Interviewer: How does an antibody grip a patch of prolines, leucines and phenylalanines, side chains that offer no hydrogen bonds, while also satisfying the polar groups among them? That is the problem posed by this site on small nuclear ribonucleoprotein G.

The target sequence: MAWLPVAEKAPLFPLSRLPRFMDKKLSLKLNGGRHVQGILRGFDPFMNLVIDECVEMATSGQQNNIGMVVIRGNSIIMLEALERV

The starting antibody Fv: VH: EVQLQESGPSLVKPSQTLSLTCSVTGDSVSLNYWSWIRKFPGNKLEYMGYIGYDGKTYYHPSLKSRISITRDTSKNQYYLQLNSVTTEDTATYYCASGGLEVWGAGTTVTVSS VL: DIVLTQSPATLSVTPGDSVSLSCRASQSVDRSLHWYQQKSHESPRLLIKYASTLESGIPSRFSGSGSGTDFTLSINSVETEDFGMYFCQQSEDLPVTFGGGTKLEIK

Folding the sequences together gives this model.
């Protein structure tokens, strides 16, 4: 039985939920209409995230692999878990 | 309904170690970042550092030789230790959640002979 | 360290007035600028996060604007419970830093 993803808005997202998503695949909606997915490897108290195996979903539908990146907390609009936690 | 409360001595002698406890309710110390901040006479705020859910710490560079932040997840508490205090360490000390969303009530510590 | 400069240092107003408080950063903090209220004998209370996002439970008469280096907290129709200190805080770079504060007092 598959679990459905749960989408949560980043500005209202409590920091205490992030540890349960360590090593889980996330989907992030960012400022400027950007959309990325990747594996949460770490975070800091200001919601800056280290995302591994990061893939950017271009508006064209093209997926761009960008590797390990830091996503700034001030850029996150929405965070969604893509894996069961 | 996260709540934080500082406890510890209100008076510490110069050259000694200041030790404070933050008791957390409504959240787990093991699941968040937790900060210490102080406010000096004259309303100047200084961020002191944090401890993460993973036990890793960050310390303000000016305090790095004297500060320690630790936790006890079984008691749902985290702690501040500031060594070798002087009168310039007199301040109100606050604990706060990692992004500084929720603050404790503060405890005033005077460093005096 | 990023220096945050708040002005004015003191703002004296009558309840019902609308006011703006300024925070200027010594270098860009993008939108990682937050506003706090601290009343006498209370702990700081988060009002605005990331320049313009109102924290849950904060009255809508509070609003924030700006990005980069210049930021404004606005209070539309000040109420008697609004008097106290206001601080800005940046989270763009460590160490986290605070402004020197603006005192909002009754005229």
């Amino acid at each position: 039985m598959a679990w459905l993803p749960v989408a949560e808005k980043a500005p209202l997202f409590p920091l205490s939920r992030l540890p349960r998503f360590m090593d889980k695949k996330l989907s992030l909606k960012l400022n400027g209409g950007r959309h990325v997915q990747g594996i949460l490897r770490g975070f800091d108290p200001f919601m800056n995230l280290v995302i591994d195996e990061c893939v950017e979903m271009a508006t064209s539908g093209q997926q761009n692999n960008i590797g390990m990146v830091v996503i700034r907390g001030n850029s996150i609009i929405m965070l969604e878990a893509l894996e069961r936690v | 309904e996260v709540q934080l409360q500082e406890s510890g001595p209100s008076l510490v002698k110069p050259s000694q170690t200041l030790s404070l406890t933050c008791s957390v309710t409504g959240d787990s110390v093991s699941l968040n970042y937790w900060s210490w901040i102080r406010k000096f006479p004259g309303n100047k705020l200084e961020y002191m550092g944090y401890i993460g859910y993973d036990g890793k710490t960050y310390y303000h560079p000016s305090l790095k030789s004297r500060i320690s932040i630790t936790r006890d997840t079984s008691k749902n508490q985290y702690y501040l230790q500031l060594n070798s205090v002087t009168t310039e360490d007199t301040a109100t000390y606050y604990c706060a959640s990692g992004g500084l969303e929720v603050w404790g009530a503060g405890t005033t510590v005077t460093v005096s002979s | 360290d990023i220096v945050l400069t708040q002005s004015p240092a003191t703002l004296s107003v009558t309840p019902g007035d609308s006011v703006s408080l300024s925070c200027r950063a010594s270098q860009s903090v993008d939108r990682s600028l937050h506003w706090y209220q601290q009343k006498s004998h209370e702990s700081p209370r988060l009002l605005i996060k990331y320049a313009s996002t109102l924290e849950s439970g904060i009255p809508s008469r509070f609003s924030g604007s700006g990005s980069g280096t210049d930021f404004t907290l606005s209070i539309n129709s000040v109420e008697t419970e609004d008097f106290g200190m206001y601080f800005c805080q940046q989270s763009e770079d460590l160490p986290v830093t605070f402004g020197g504060g603006t005192k909002l007092e009754i005229k």

Designer: All structures here are computed, and each change in binding is a model's judgment of the predicted interface, not a measurement. Numbering is sequential along each chain. Antibody residues carry VH or VL, and the others belong to the target. Each step is compared with the reference, the best design so far.

Interviewer: What comes of VH G99A with VL K49S and T53D?

Designer: The set is predicted to be damaging. In the reference, VL K49 and T53 lie against target P11, and the lysine hydrogen-bonds to its backbone. VH G99 grazes L15 and P45. Serine may be too short to replace the lysine, but the variant has no reliable pose to check.

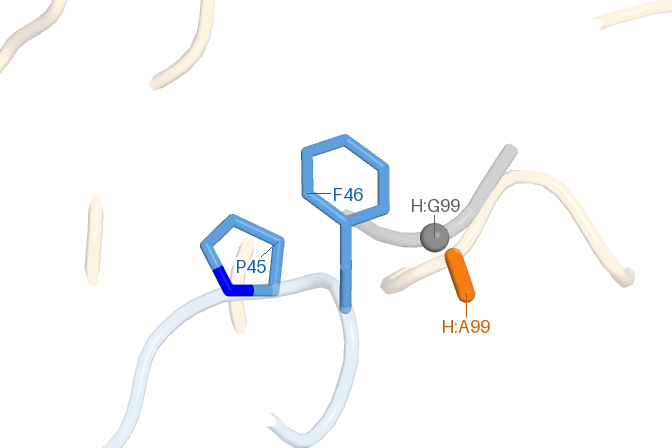
VH G99A near target P45 and F46, with the old residue gray, the new one orange and the target blue. Throughout, dashed lines are the polar contacts of just the one model drawn; the text counts only contacts that most of the models share.

Interviewer: And VH Y33F, Y53W and G99N?

Designer: These are predicted to be advantageous and enter the reference. VH F33 gives up a hydrogen bond to the F43 backbone but still meets L15, F43, D44 and P45. VH W53 keeps P19 and F43 and adds M22, while VH N99 only brushes the target. The larger ring may cover more nonpolar surface, though no mutation is isolated.

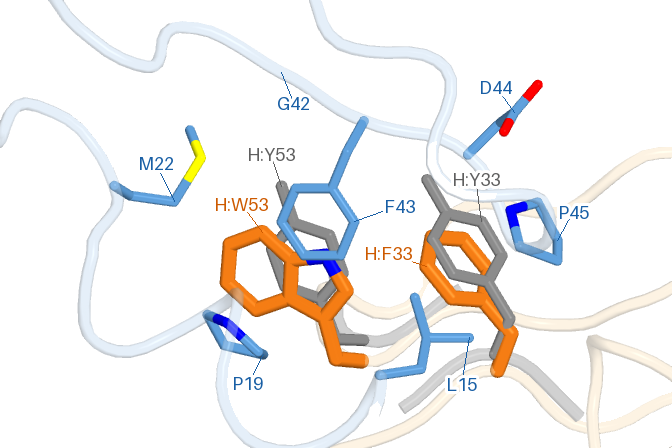
VH Y33F and Y53W among target L15, P19, M22, F43 and P45.

Interviewer: What about VH F33L with G98N?

Designer: The pair is predicted to be severely damaging. VH F33's ring spans L15 and F43 through P45, and VH G98 sits just within reach of P45 and F46. Leucine may underfill the ring's space, or asparagine may crowd its neighbours; the new contacts are uncertain.

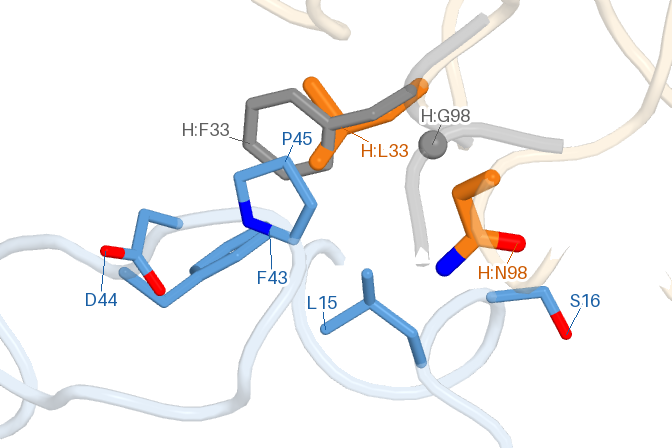
VH F33L and G98N beside target L15, F43, D44 and P45.

Interviewer: How do VL Y50W and T53W fare?

Designer: They are predicted to be highly advantageous, and both carry forward. VL W50 loses the tyrosine's hydrogen bond to the F46 backbone, keeps G73 and N74, and gains P11. VL W53 covers K9, P11 and L12, where threonine meets only P11. VL E92 also gains a hydrogen bond to N74. Two broad rings against a proline plausibly outweigh the lost bond.

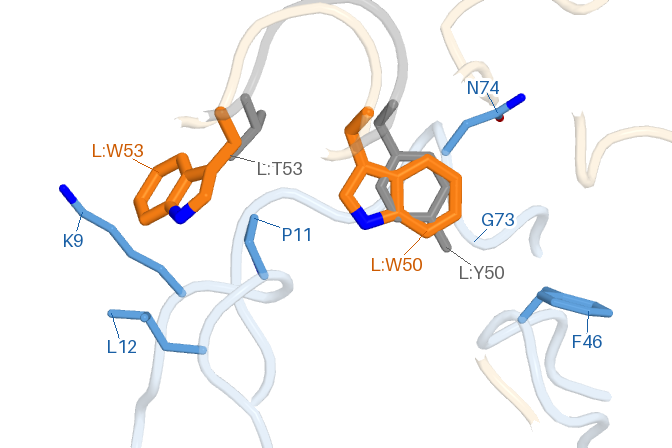
VL Y50W and T53W with target K9, P11, L12, F46, G73 and N74.

Interviewer: What happens with VH L31V, F33W and Y50F?

Designer: This step is predicted to be very damaging. VH V31 loses a faint touch on R20, while VH W33 and F50 keep their predecessors' partners. The contacts do not explain so large a drop.

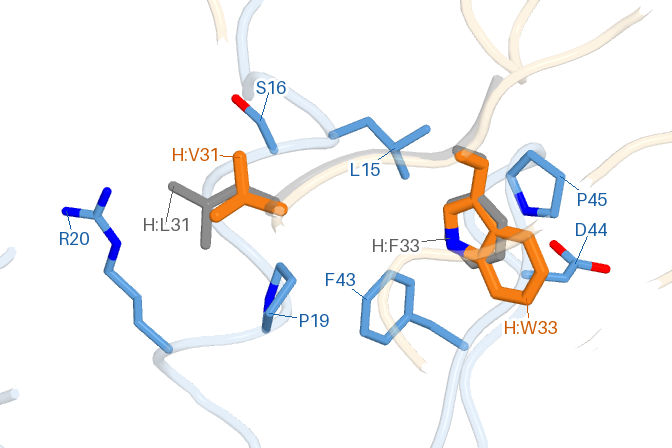
VH F33W and L31V near target L15, P19, R20, F43 and P45.

Interviewer: And VH F33R and G98I with VL D30Q?

Designer: Strongly damaging, by prediction. VH G98 and VL D30 are marginal contacts in the reference, whereas VH F33 rests on a largely nonpolar patch. Arginine's charge may suit it poorly despite nearby D44, and isoleucine may not fit, but no dependable complex emerges.

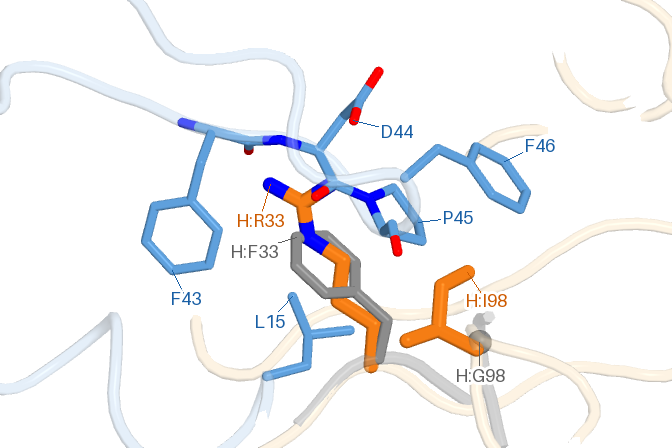
VH F33R and G98I laid onto the reference pose, near target L15, F43, D44, P45 and F46.

Interviewer: What of VH N32F and F33L with VL D30T?

Designer: The combination is predicted to be severely damaging. It replaces VH N32, which rests on S16, as well as the VH F33 ring, and the model cannot place the variant with confidence. Both steps containing VH F33L fare badly, which casts suspicion on the leucine without isolating it.

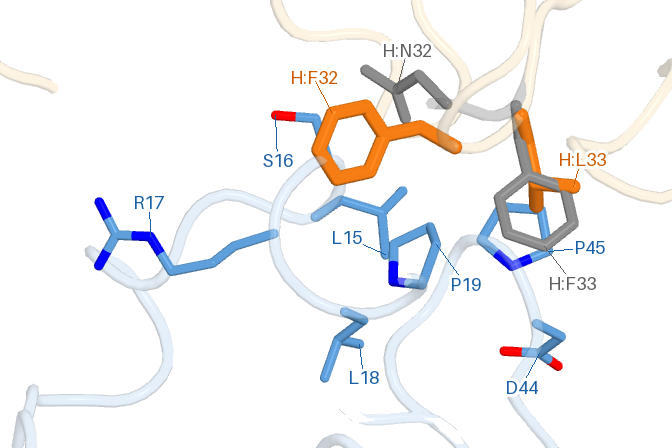
VH F33L and N32F superimposed on the reference pose, beside target L15, S16, P19 and P45.

Interviewer: How about VL K49L and E92L?

Designer: The prediction is that they are highly damaging. VL L49 loses the hydrogen bond to P11 and hardly reaches it. VL L92 still touches R72 and bonds to it through the backbone, but the salt bridge and the N74 bond disappear. VH N99 also loses the packing it has by now on L15, as does VL W53 on L12. Leucine apparently cannot replace the polar groups at one or both positions.

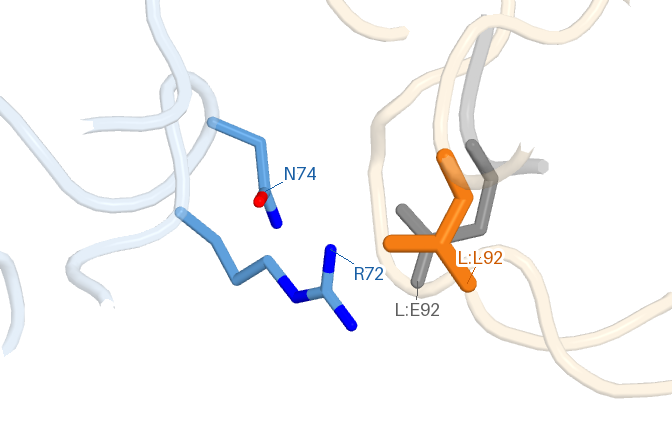
VL E92L beside target R72 and N74.

Interviewer: And VH L31S and N99G with VL E92Y?

Designer: These are predicted to be very damaging. VL Y92 likewise forfeits the salt bridge and the N74 bond. VH G99 trades L15 packing for a backbone hydrogen bond with P45, and VH S31 stays peripheral. VH L100 gains F46, but VH N32 loses S16 and VL W53 loses K9 and L12. The missing carboxylate is a plausible cause shared with the previous step.

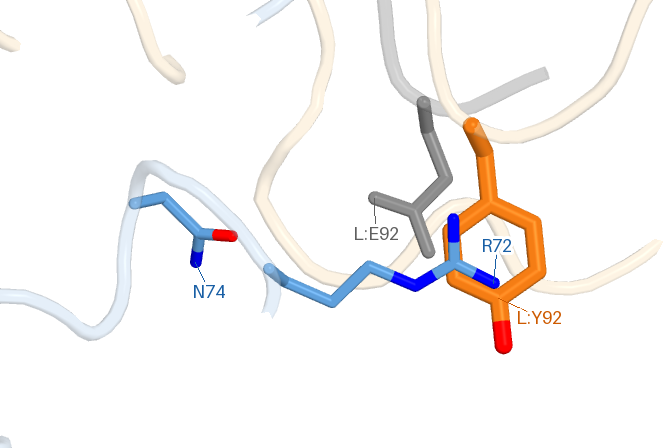
VL E92Y beside target R72 and N74.

Interviewer: What do VH L31M and VL D30Y do?

Designer: The pair is predicted to be advantageous and joins the reference. VH L31 by now only skims the target, whereas flexible methionine settles against P19 and R20. VL Y30 turns a glancing contact with N74 into packing. Longer reach at either edge may account for the gain.

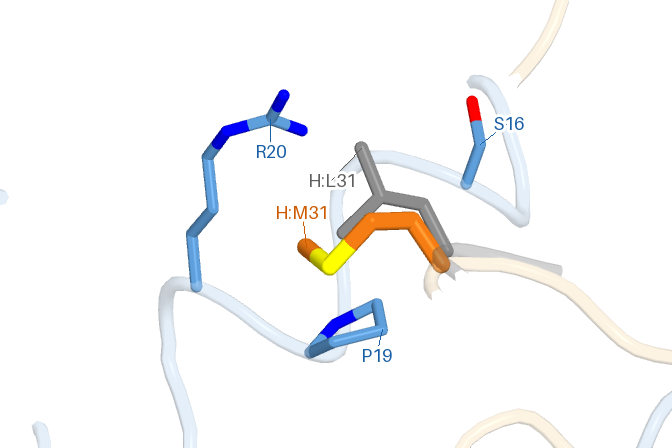
VH L31M near target S16, P19 and R20.

Interviewer: What about VH N32L, F33K and Y50I?

Designer: Together they are predicted to be severely damaging. They alter the contact with S16 and remove two rings from P45. No trustworthy pose results, but lysine and isoleucine probably make poor substitutes for flat aromatic faces against a proline.

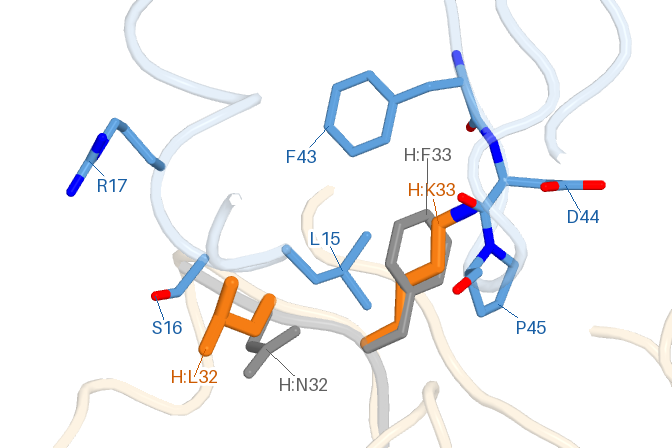
VH F33K and N32L laid onto the reference pose, near target L15, S16, F43 and P45.

Interviewer: And VH F33Y with VL W50Y and E92Y?

Designer: This set is predicted to be strongly damaging. It removes a tryptophan from P11 and the charge that pairs with R72. Either loss could matter, but the variant's contacts cannot be assigned reliably.

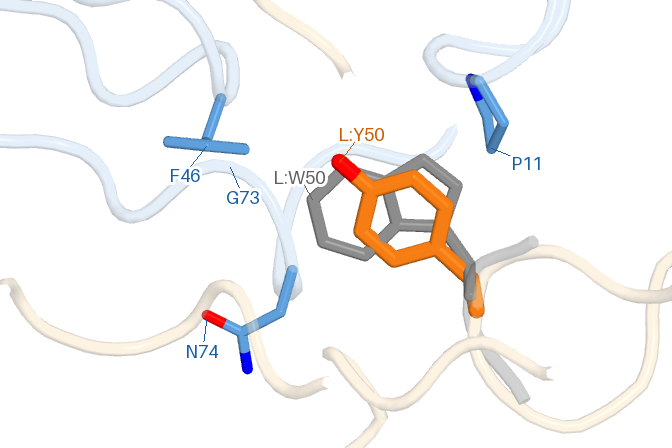
VL W50Y among target P11, F46, G73 and N74.

Interviewer: Suppose VH F33Y comes with VL W53T and S91I?

Designer: That is predicted to be very damaging. VH Y33 regains its hydrogen bond to the F43 backbone, but VL T53 gives up K9 and L12, and VH N99 loses L15. VL I91 meets F46, as serine does. The restored bond seems unable to offset the other changes.

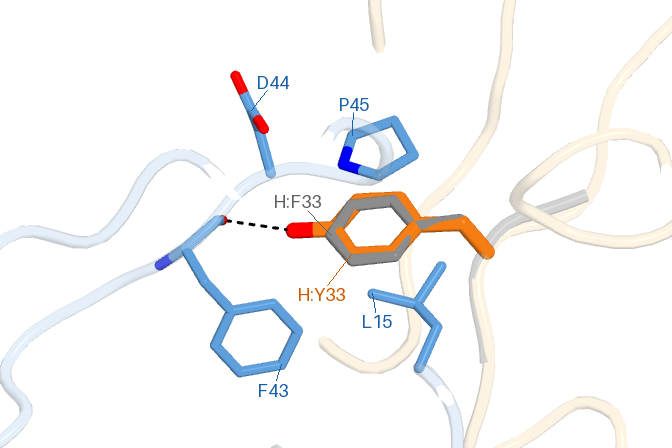
VH F33Y against target L15, F43, D44 and P45.

Interviewer: What follows from VH W53V and VL S91I?

Designer: A highly damaging result is predicted. Valine is probably too small to span P19, M22 and F43 as tryptophan does, and isoleucine may crowd F46. Without a credible pose, both remain inferences.

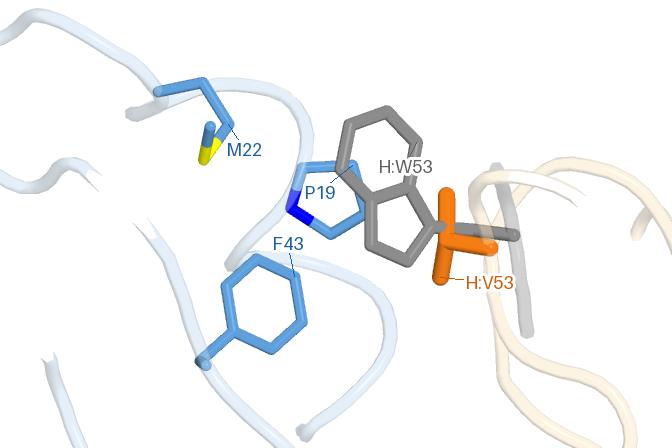
VH W53V superimposed on the reference pose, near target P19, M22 and F43.

Interviewer: And VH Y50F with VL V96P?

Designer: They are predicted to be damaging. VH F50 still lies against P45, and VL P96 against F46, so the contacts offer no explanation.

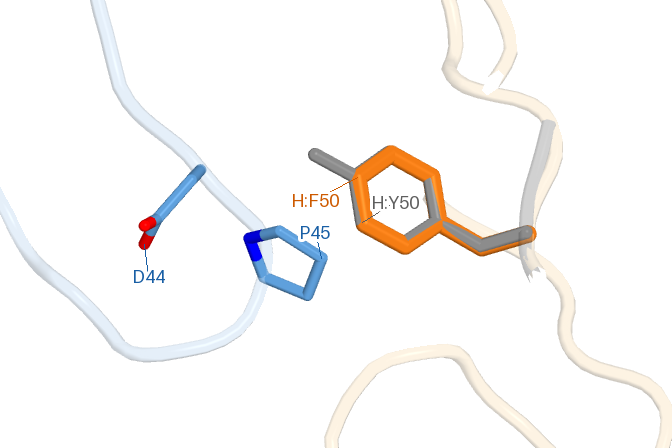
VH Y50F beside target D44 and P45.

Interviewer: Which design comes out best overall?

Designer: The one carrying VH L31M, Y33F, Y53W and G99N with VL D30Y, Y50W and T53W. Its interface is modelled with confidence, and it is predicted to bind far better than the start.

Its sequence: VH: EVQLQESGPSLVKPSQTLSLTCSVTGDSVSMNFWSWIRKFPGNKLEYMGYIGWDGKTYYHPSLKSRISITRDTSKNQYYLQLNSVTTEDTATYYCASGNLEVWGAGTTVTVSS VL: DIVLTQSPATLSVTPGDSVSLSCRASQSVYRSLHWYQQKSHESPRLLIKWASWLESGIPSRFSGSGSGTDFTLSINSVETEDFGMYFCQQSEDLPVTFGGGTKLEIK

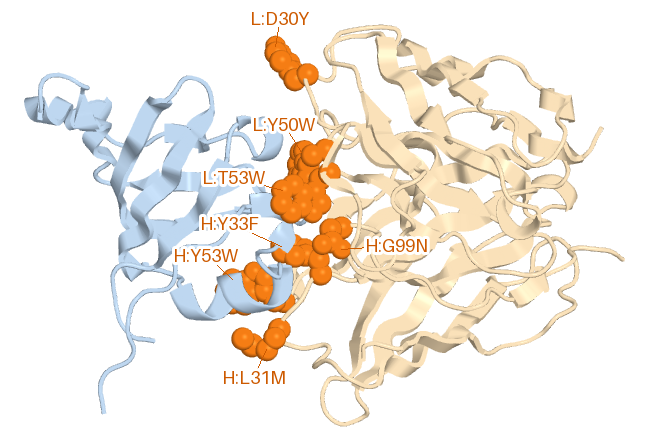
The whole final complex, with the target pale blue, the antibody pale orange and side chains that differ from the start as orange spheres.

Interviewer: So what does this target want from a binder?

Designer: The predictions favor aromatic cover on its nonpolar patches: VH F33 and Y50 around P45, VH W53 across P19, M22 and F43, and VL W50 and W53 around P11. At the edges they favor the reach of VH M31 and VL Y30. They also favor keeping polar partners, VL E92 for R72 and N74 and VL K49 for the P11 backbone, with compact VL S91 and V96 beside F46.

They disfavor variants that shrink the tryptophans, remove the VL E92 charge, enlarge VH G98, or replace VH F33 with an aliphatic, charged or bulkier residue. Because the mutations come in groups, these preferences are firmer for the combinations than for any single position.